# A minibinder against 2-isopropylmalate synthase

The starting design is a 94-residue minibinder with helices and strands, and the calculation finds no dependable way to seat it on its target, 2-isopropylmalate synthase from Bacteroidota. All structures and binding effects described here are computed, not measured in a laboratory.

Target sequence, possibly a single domain: MQEVYQEFLKLADRKKVINDEDILLLTGEERAEKKRIKLDHLQVVSGKGVRAVASITLDIAGEKFEATASGNGPVDAGIKALKRIINREMTLQEFLIQAIAKGSDDTGKVHMQVEHQGSVYYGFSGNTDIITASIEAYIDAINKFVD

Starting design: GDEFEESLESILELIEEALDVPEGDEFKEFFEEVKEIIIEGNLEIESFTVRFDLSEDPRIKVSLNFEDDDDLVLTFTFNGNGFEVIRIDDDDDQ

Each step mutates the current lead, initially the starting design, and is compared with it. Mutations always refer to the binder.

## The first strand and first helix

Step 1 makes Val50→Ser/Arg51→Ala in the first strand, where no contacts can yet be assigned. The calculation disfavors the pair. The variant also lacks a reliable pose, so contacts offer no explanation.

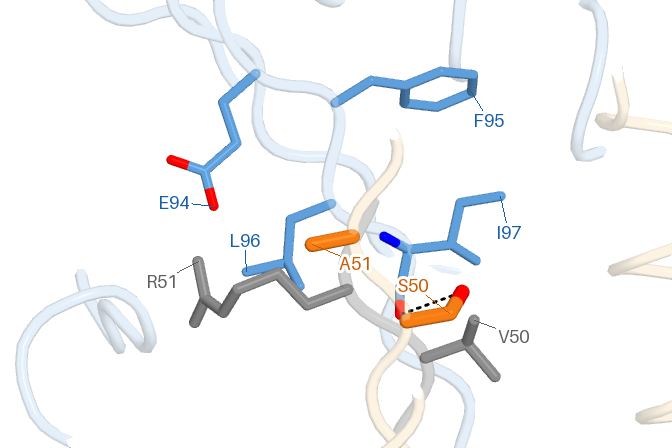
Val50→Ser/Arg51→Ala near target Glu94, Phe95, Leu96 and Ile97, with old side chains gray, new ones orange and target residues blue. Each close-up shows one of several predicted models, with close polar atoms joined by dashes; the description keeps to bonds found in a majority of the models.

Step 2 makes Ser7→Phe/Ala18→Phe, replacing small residues without known partners in the first helix. Predicted affinity increases greatly, and this variant becomes the current lead. A defined pose emerges, with Phe7 against target Ala99 and Ile130, and Phe18 against target Val75, Leu92 and Phe95. The rings probably anchor the helix by burying hydrophobic surface, though their separate shares are unknown.

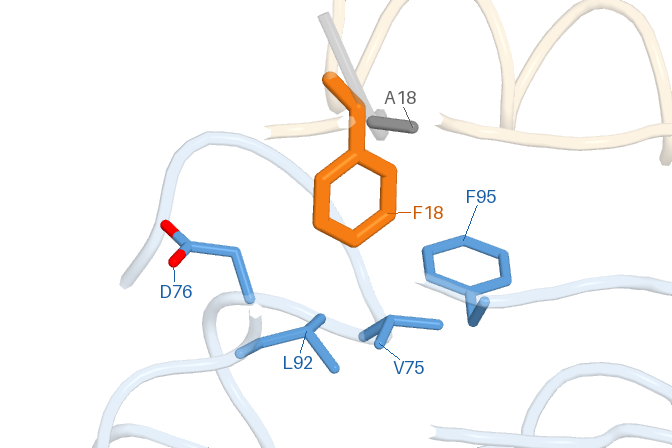
Ala18→Phe with target Val75, Asp76, Leu92 and Phe95.

## The helix contacts and their surroundings

Step 3 makes Glu17→Arg/Leu54→Asn. Glu17 lies along target residues Asn72 to Asp76, hydrogen-bonding to the backbone of Val75 and Asp76. Leu54, in a loop, rests on target Leu92 and Phe95 and forms a backbone hydrogen bond with Gln93. The pair is predicted to weaken binding severely, and no reliable pose remains. A carboxylate suits the exposed backbone NH groups at the start of a target helix, whereas arginine cannot accept their hydrogen bonds. Losing the leucine's packing may also contribute.

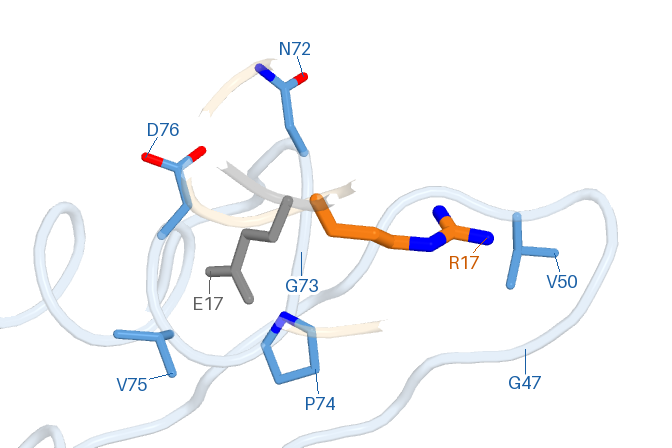
Glu17→Arg with target Asn72, Gly73, Pro74, Val75 and Asp76.

Step 4 makes Val34→His/Gly82→Lys. Val34, in the second helix, grazes target Leu11, while loop residue Gly82 has no lasting partner. The calculation strongly disfavors the variant, which cannot be placed with confidence. Such sparse contacts do not explain this; the binder's own fold may be disturbed.

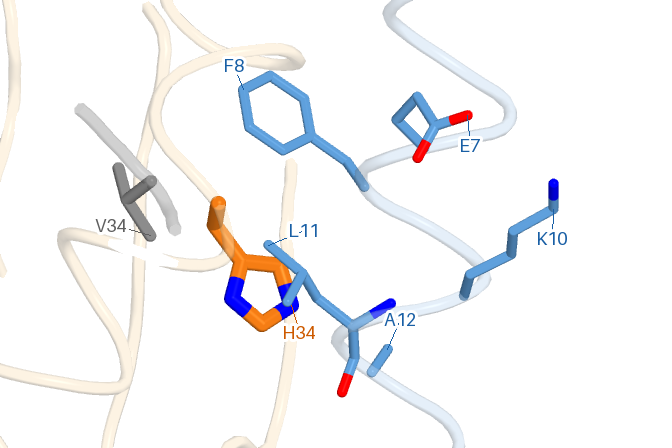
Val34→His near target Phe8, Leu11 and Ala12.

Step 5 makes Glu17→Asp/Arg51→Leu, changing the backbone-binding glutamate and an arginine that touches target Leu24 and Leu96 and forms a salt bridge with Glu94. Predicted affinity decreases. Asp17 bonds to the target backbone at Gly73 and Val75, and Leu51 retains only target Leu96. The missing salt bridge or shorter acid may outweigh a new contact between binder Leu14 and target Ile97.

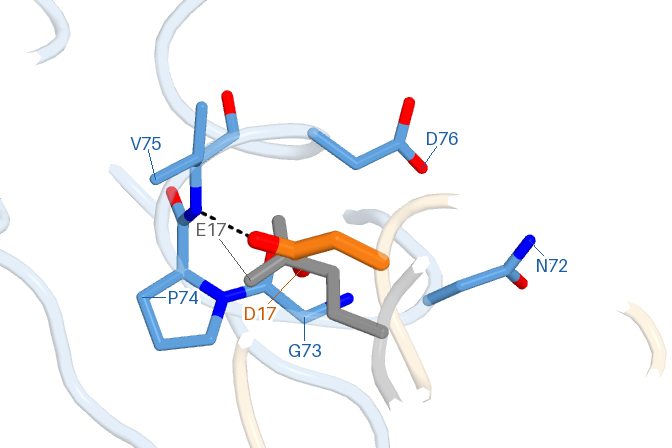
Glu17→Asp with target Gly73, Pro74, Val75 and Asp76.

Step 6 makes Phe18→Met/Ser55→Tyr. Phe18 covers target Val75, Leu92 and Phe95, and loop residue Ser55 brushes target Gln93. The pair is expected to reduce affinity. In a shifted pose, Met18 misses target Leu92, Tyr55 finds no stable partner, and binder Glu17 stops packing on target Asp76. A flexible chain probably fills this patch less well than a ring.

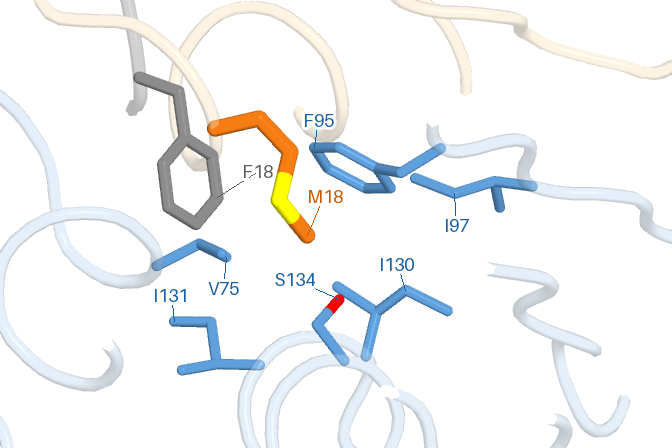
Phe18→Met with target Val75, Phe95, Ile97 and Ile130.

Step 7 makes Phe52→Trp/Val85→Thr. Phe52 meets target Phe95 through both packing and a backbone hydrogen bond, while Val85, in the fourth strand, has no persistent target contact. Predicted affinity falls sharply, and the pose becomes uncertain. The larger indole may crowd the paired strands, or threonine may unsettle the binder's sheet.

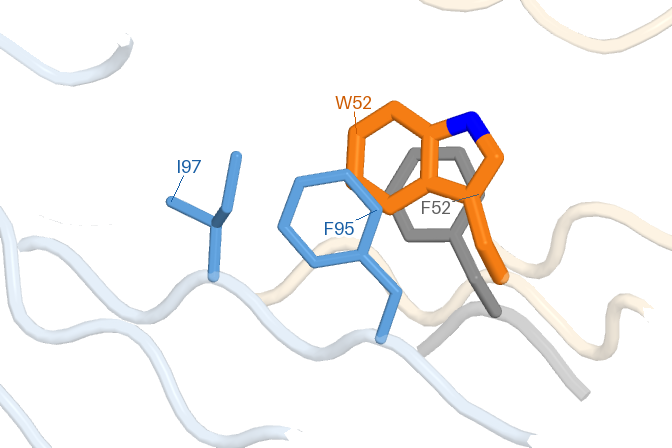
Phe52→Trp with target Phe95 and Ile97.

Step 8 makes Phe18→His/Phe83→Tyr, altering the ring on target Val75, Leu92 and Phe95 and a fourth-strand ring on target Lys15. The calculation strongly disfavors the pair and yields no dependable pose. Polar histidine plausibly suits the hydrophobic patch poorly, although Tyr83 may share responsibility.

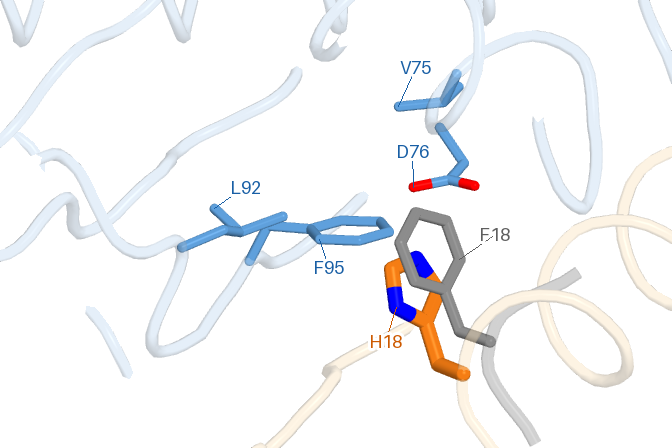
Phe18→His with target Val75, Asp76, Leu92 and Phe95.

Step 9 makes Glu46→Met/Leu74→Trp. Glu46, in the first strand, pairs its backbone with target Ala101, and Leu74, in the third, touches target Phe8. These mutations are predicted to weaken binding. The binder shifts, leaving Met46 only skimming target Ile100 and Ala101 and Trp74 without a steady partner. The added hydrophobic bulk apparently replaces neither original contact.

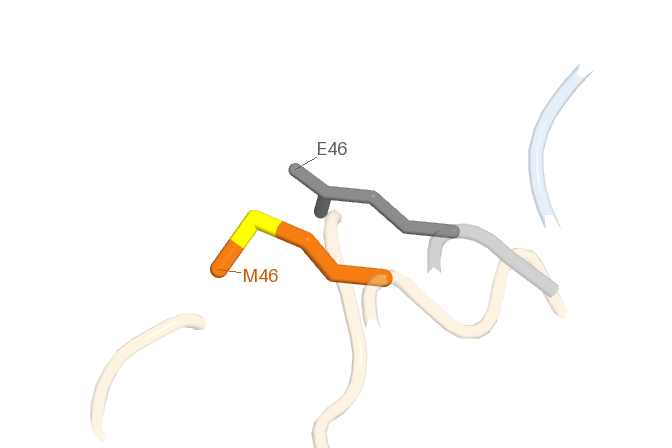
Glu46→Met, with no target residue near enough to be drawn.

Step 10 makes Glu17→Lys/Glu33→Ala. Glu17 bonds to the target backbone at Val75 and Asp76, while Glu33, in the second helix, touches target Leu11 and forms a salt bridge with Arg14. A large decrease in affinity is predicted, with no trustworthy pose. Like arginine, lysine cannot accept the backbone's hydrogen bonds, and alanine cannot form the salt bridge.

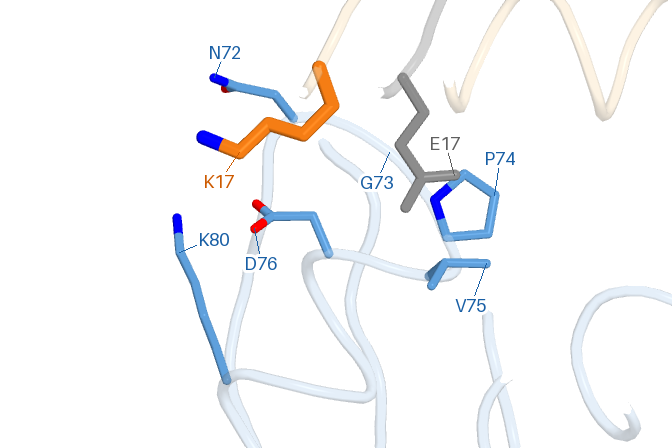
Glu17→Lys with target Asn72, Gly73, Pro74, Val75 and Asp76.

## The strand pairing and adjoining loop

Step 11 makes Ile11→Gly/Leu54→Glu. Ile11, in the first helix, has no consistent target partner, whereas Leu54 packs against target Leu92 and Phe95. The pair is expected to reduce affinity greatly, and the pose is no longer defined. Glycine may loosen the helix, and glutamate would bring charge to a hydrophobic surface.

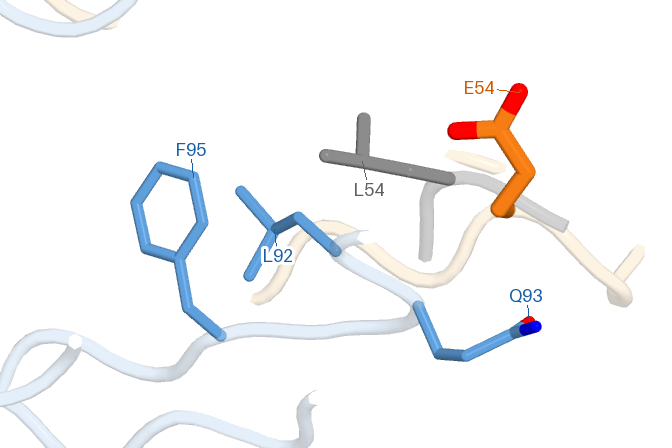
Leu54→Glu with target Leu92, Gln93 and Phe95.

Step 12 makes Arg51→His/Leu74→Tyr, replacing the salt-bridge partner of target Glu94 and the leucine on target Phe8. The calculation disfavors this variant. His51 hydrogen-bonds to target Glu94 and still touches Leu96, but Tyr74 makes no lasting contact. As the pose moves, binder Glu17 loses its bonds to target Val75 and Asp76, which may account for part of the cost.

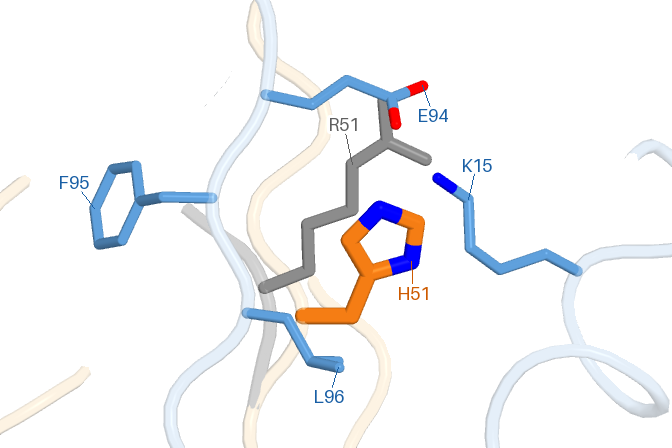
Arg51→His with target Lys15, Glu94, Phe95 and Leu96.

Step 13 makes Glu26→Tyr/Phe48→Met. Glu26, in the second helix, forms a salt bridge with target Lys15, and Phe48, in the first strand, both packs and pairs its backbone with target Ala99. Predicted affinity is essentially unchanged, so the current lead stays. The pose shifts and Tyr26 has no steady partner, but Met48 keeps the backbone bond. Neither the ring nor this salt bridge seems essential.

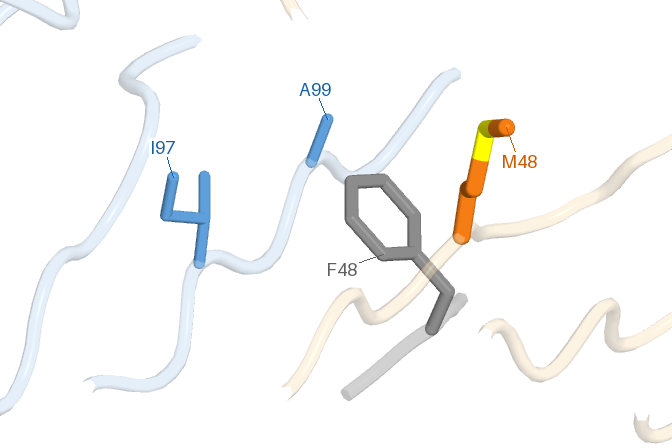
Phe48→Met with target Ile97 and Ala99.

Step 14 makes Phe48→Leu/Leu54→Thr, changing the ring on target Ala99 and the leucine on target Leu92 and Phe95. The pair is predicted to strengthen binding greatly and becomes the current lead. Both positions keep their backbone pairing, and Thr54 adds a hydrogen bond to the backbone of target Leu92. The binder resettles, bringing its Phe4 onto target Ala99, Ile100 and Asp106, while Glu17 stops packing on target Asp76. The added bond and new packing plausibly explain the gain, but neither mutation is tested alone.

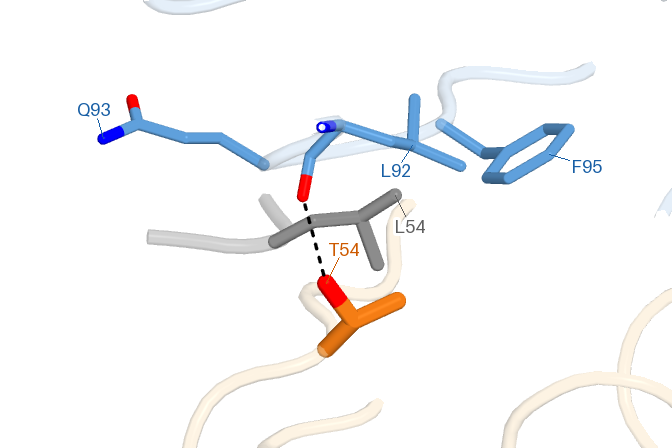
Leu54→Thr with target Leu92, Gln93 and Phe95.

## The two ends of the interface

Step 15 makes Glu17→Asp/Ser47→Glu. Glu17 still bonds to the target backbone at Val75 and Asp76, and Ser47, in the first strand, touches target Ile100. Predicted affinity decreases steeply. Asp17 keeps backbone bonds but sits near the like charge of target Asp76, and Glu47 bonds to target Gln98. The pose shifts, probably at a cost: binder Phe4 leaves target Asp106 and Thr107, and binder Phe7 leaves target Val110.

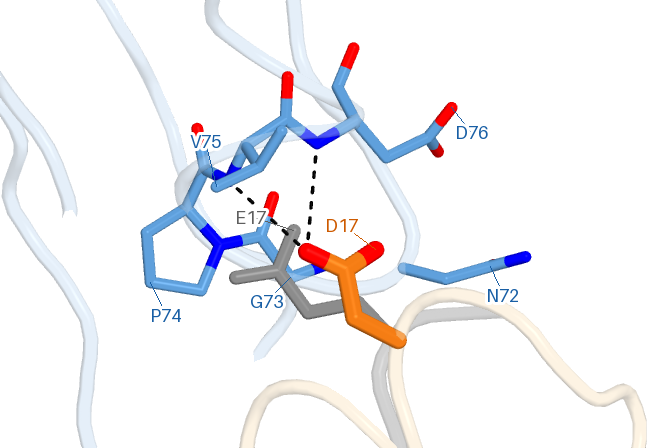
Glu17→Asp with target Asn72, Gly73, Pro74, Val75 and Asp76.

Step 16 makes Thr49→Leu/Asp91→Arg. Strand residue Thr49 rests on target Leu96, and loop residue Asp91 on target Lys16. The calculation strongly disfavors the pair. Leu49 touches target Leu96 and Gln98, while Arg91, perhaps repelled by the lysine, has no stable partner. The shifted binder gains contacts elsewhere, but these apparently cannot offset the departure of its Phe4 from target Ala99, Ile100 and Asp106.

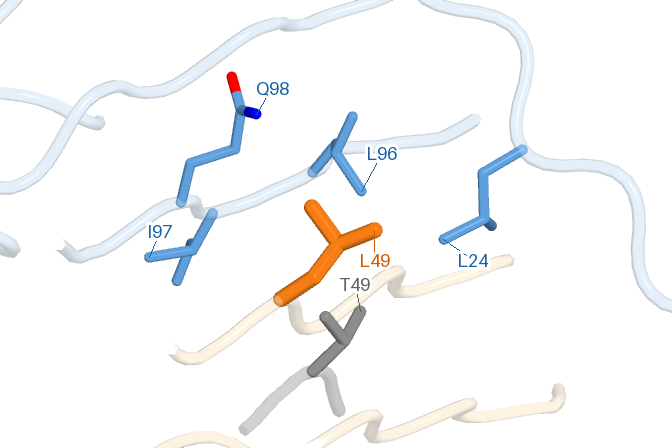
Thr49→Leu with target Leu24, Leu96, Ile97 and Gln98.

Step 17 makes Glu17→Asp/Thr54→Phe, replacing residues that bond to the target backbone, at Val75 and Asp76 and at Leu92 and Gln93 respectively. The pair is expected to reduce affinity substantially. Asp17 retains backbone bonds, while Phe54 packs on target Leu92 and Gln93 but loses the bond to Leu92. The pose moves and binder Phe4 again loses target Ala99, Ile100 and Asp106, suggesting that the interface is sensitive to how the whole binder sits.

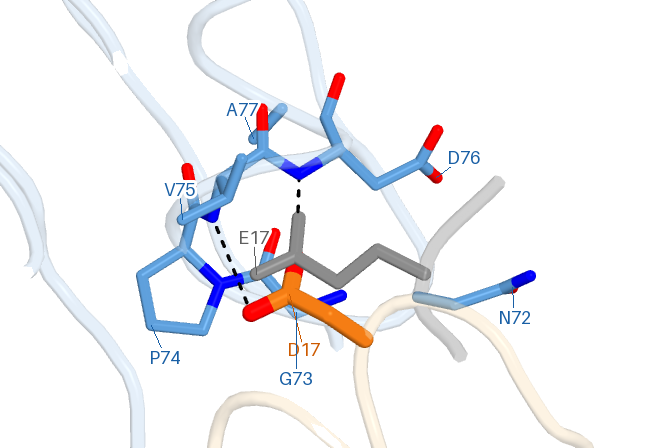
Glu17→Asp with target Gly73, Pro74, Val75, Asp76 and Ala77.

Step 18 makes Glu3→Gln/Thr54→Phe. Glu3, in the first helix, hydrogen-bonds to target Thr128, and Thr54 to the backbone of target Leu92 and Gln93. Binding is predicted to weaken greatly. Gln3 merely grazes target Asp106, Phe54 again trades the Leu92 bond for packing, and the shifted binder's Phe4 leaves target Ile100, Asp106 and Thr107. The recurring pattern implicates Phe54, although it always comes with another mutation.

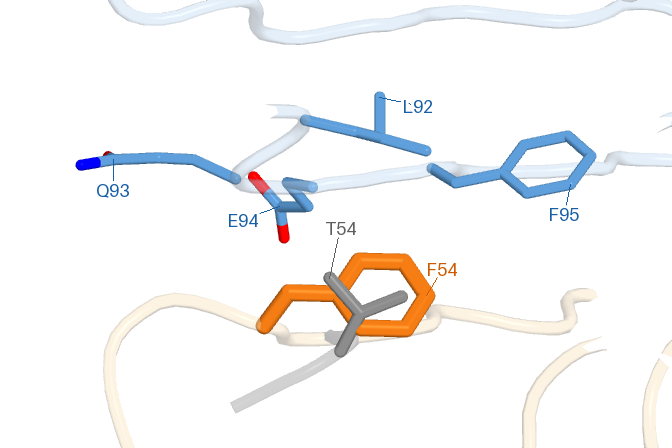
Thr54→Phe with target Leu92, Gln93, Glu94 and Phe95.

## What the target asks of a binder

The best design comes from step 14 and carries Ser7→Phe/Ala18→Phe/Phe48→Leu/Leu54→Thr. Its modelled interface is confident, and its predicted affinity is far above that of the starting design.

Final design: GDEFEEFLESILELIEEFLDVPEGDEFKEFFEEVKEIIIEGNLEIESLTVRFDTSEDPRIKVSLNFEDDDDLVLTFTFNGNGFEVIRIDDDDDQ

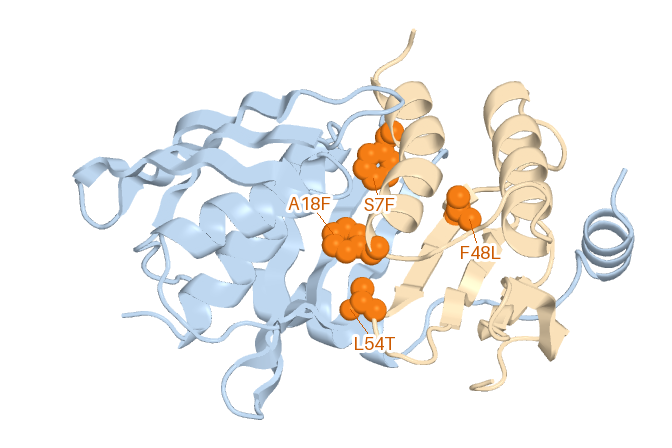
The final complex, with the target pale blue, the binder pale orange and side chains that differ from the start as orange spheres.

The predictions favor a hydrophobic helix face beside a strand that extends the target's sheet. On the helix, binder Phe4, Phe7, Ile11, Leu14 and Phe18 cover a target surface that includes Val75, Leu92, Phe95, Ile97, Ala99 and Ile130. Binder Glu17 supplies an acid for the target backbone at Val75 and Asp76, and binder Glu3 bonds to target Thr128.

Along the strand and adjoining loop, binder positions 46, 48, 50, 52 and 54 pair with the backbone of target Ala101, Ala99, Ile97, Phe95 and Gln93. The favored combination has leucine at 48, arginine at 51 opposite target Glu94, phenylalanine at 52 and threonine at 54, bonded to target Leu92.

The calculations argue against positive charge or a shorter acid at binder position 17, methionine or histidine at 18, loss of Arg51, tryptophan at 52, asparagine, glutamate or phenylalanine at 54, and aromatic bulk at 74. Because every step combines mutations, these individual preferences remain inferences.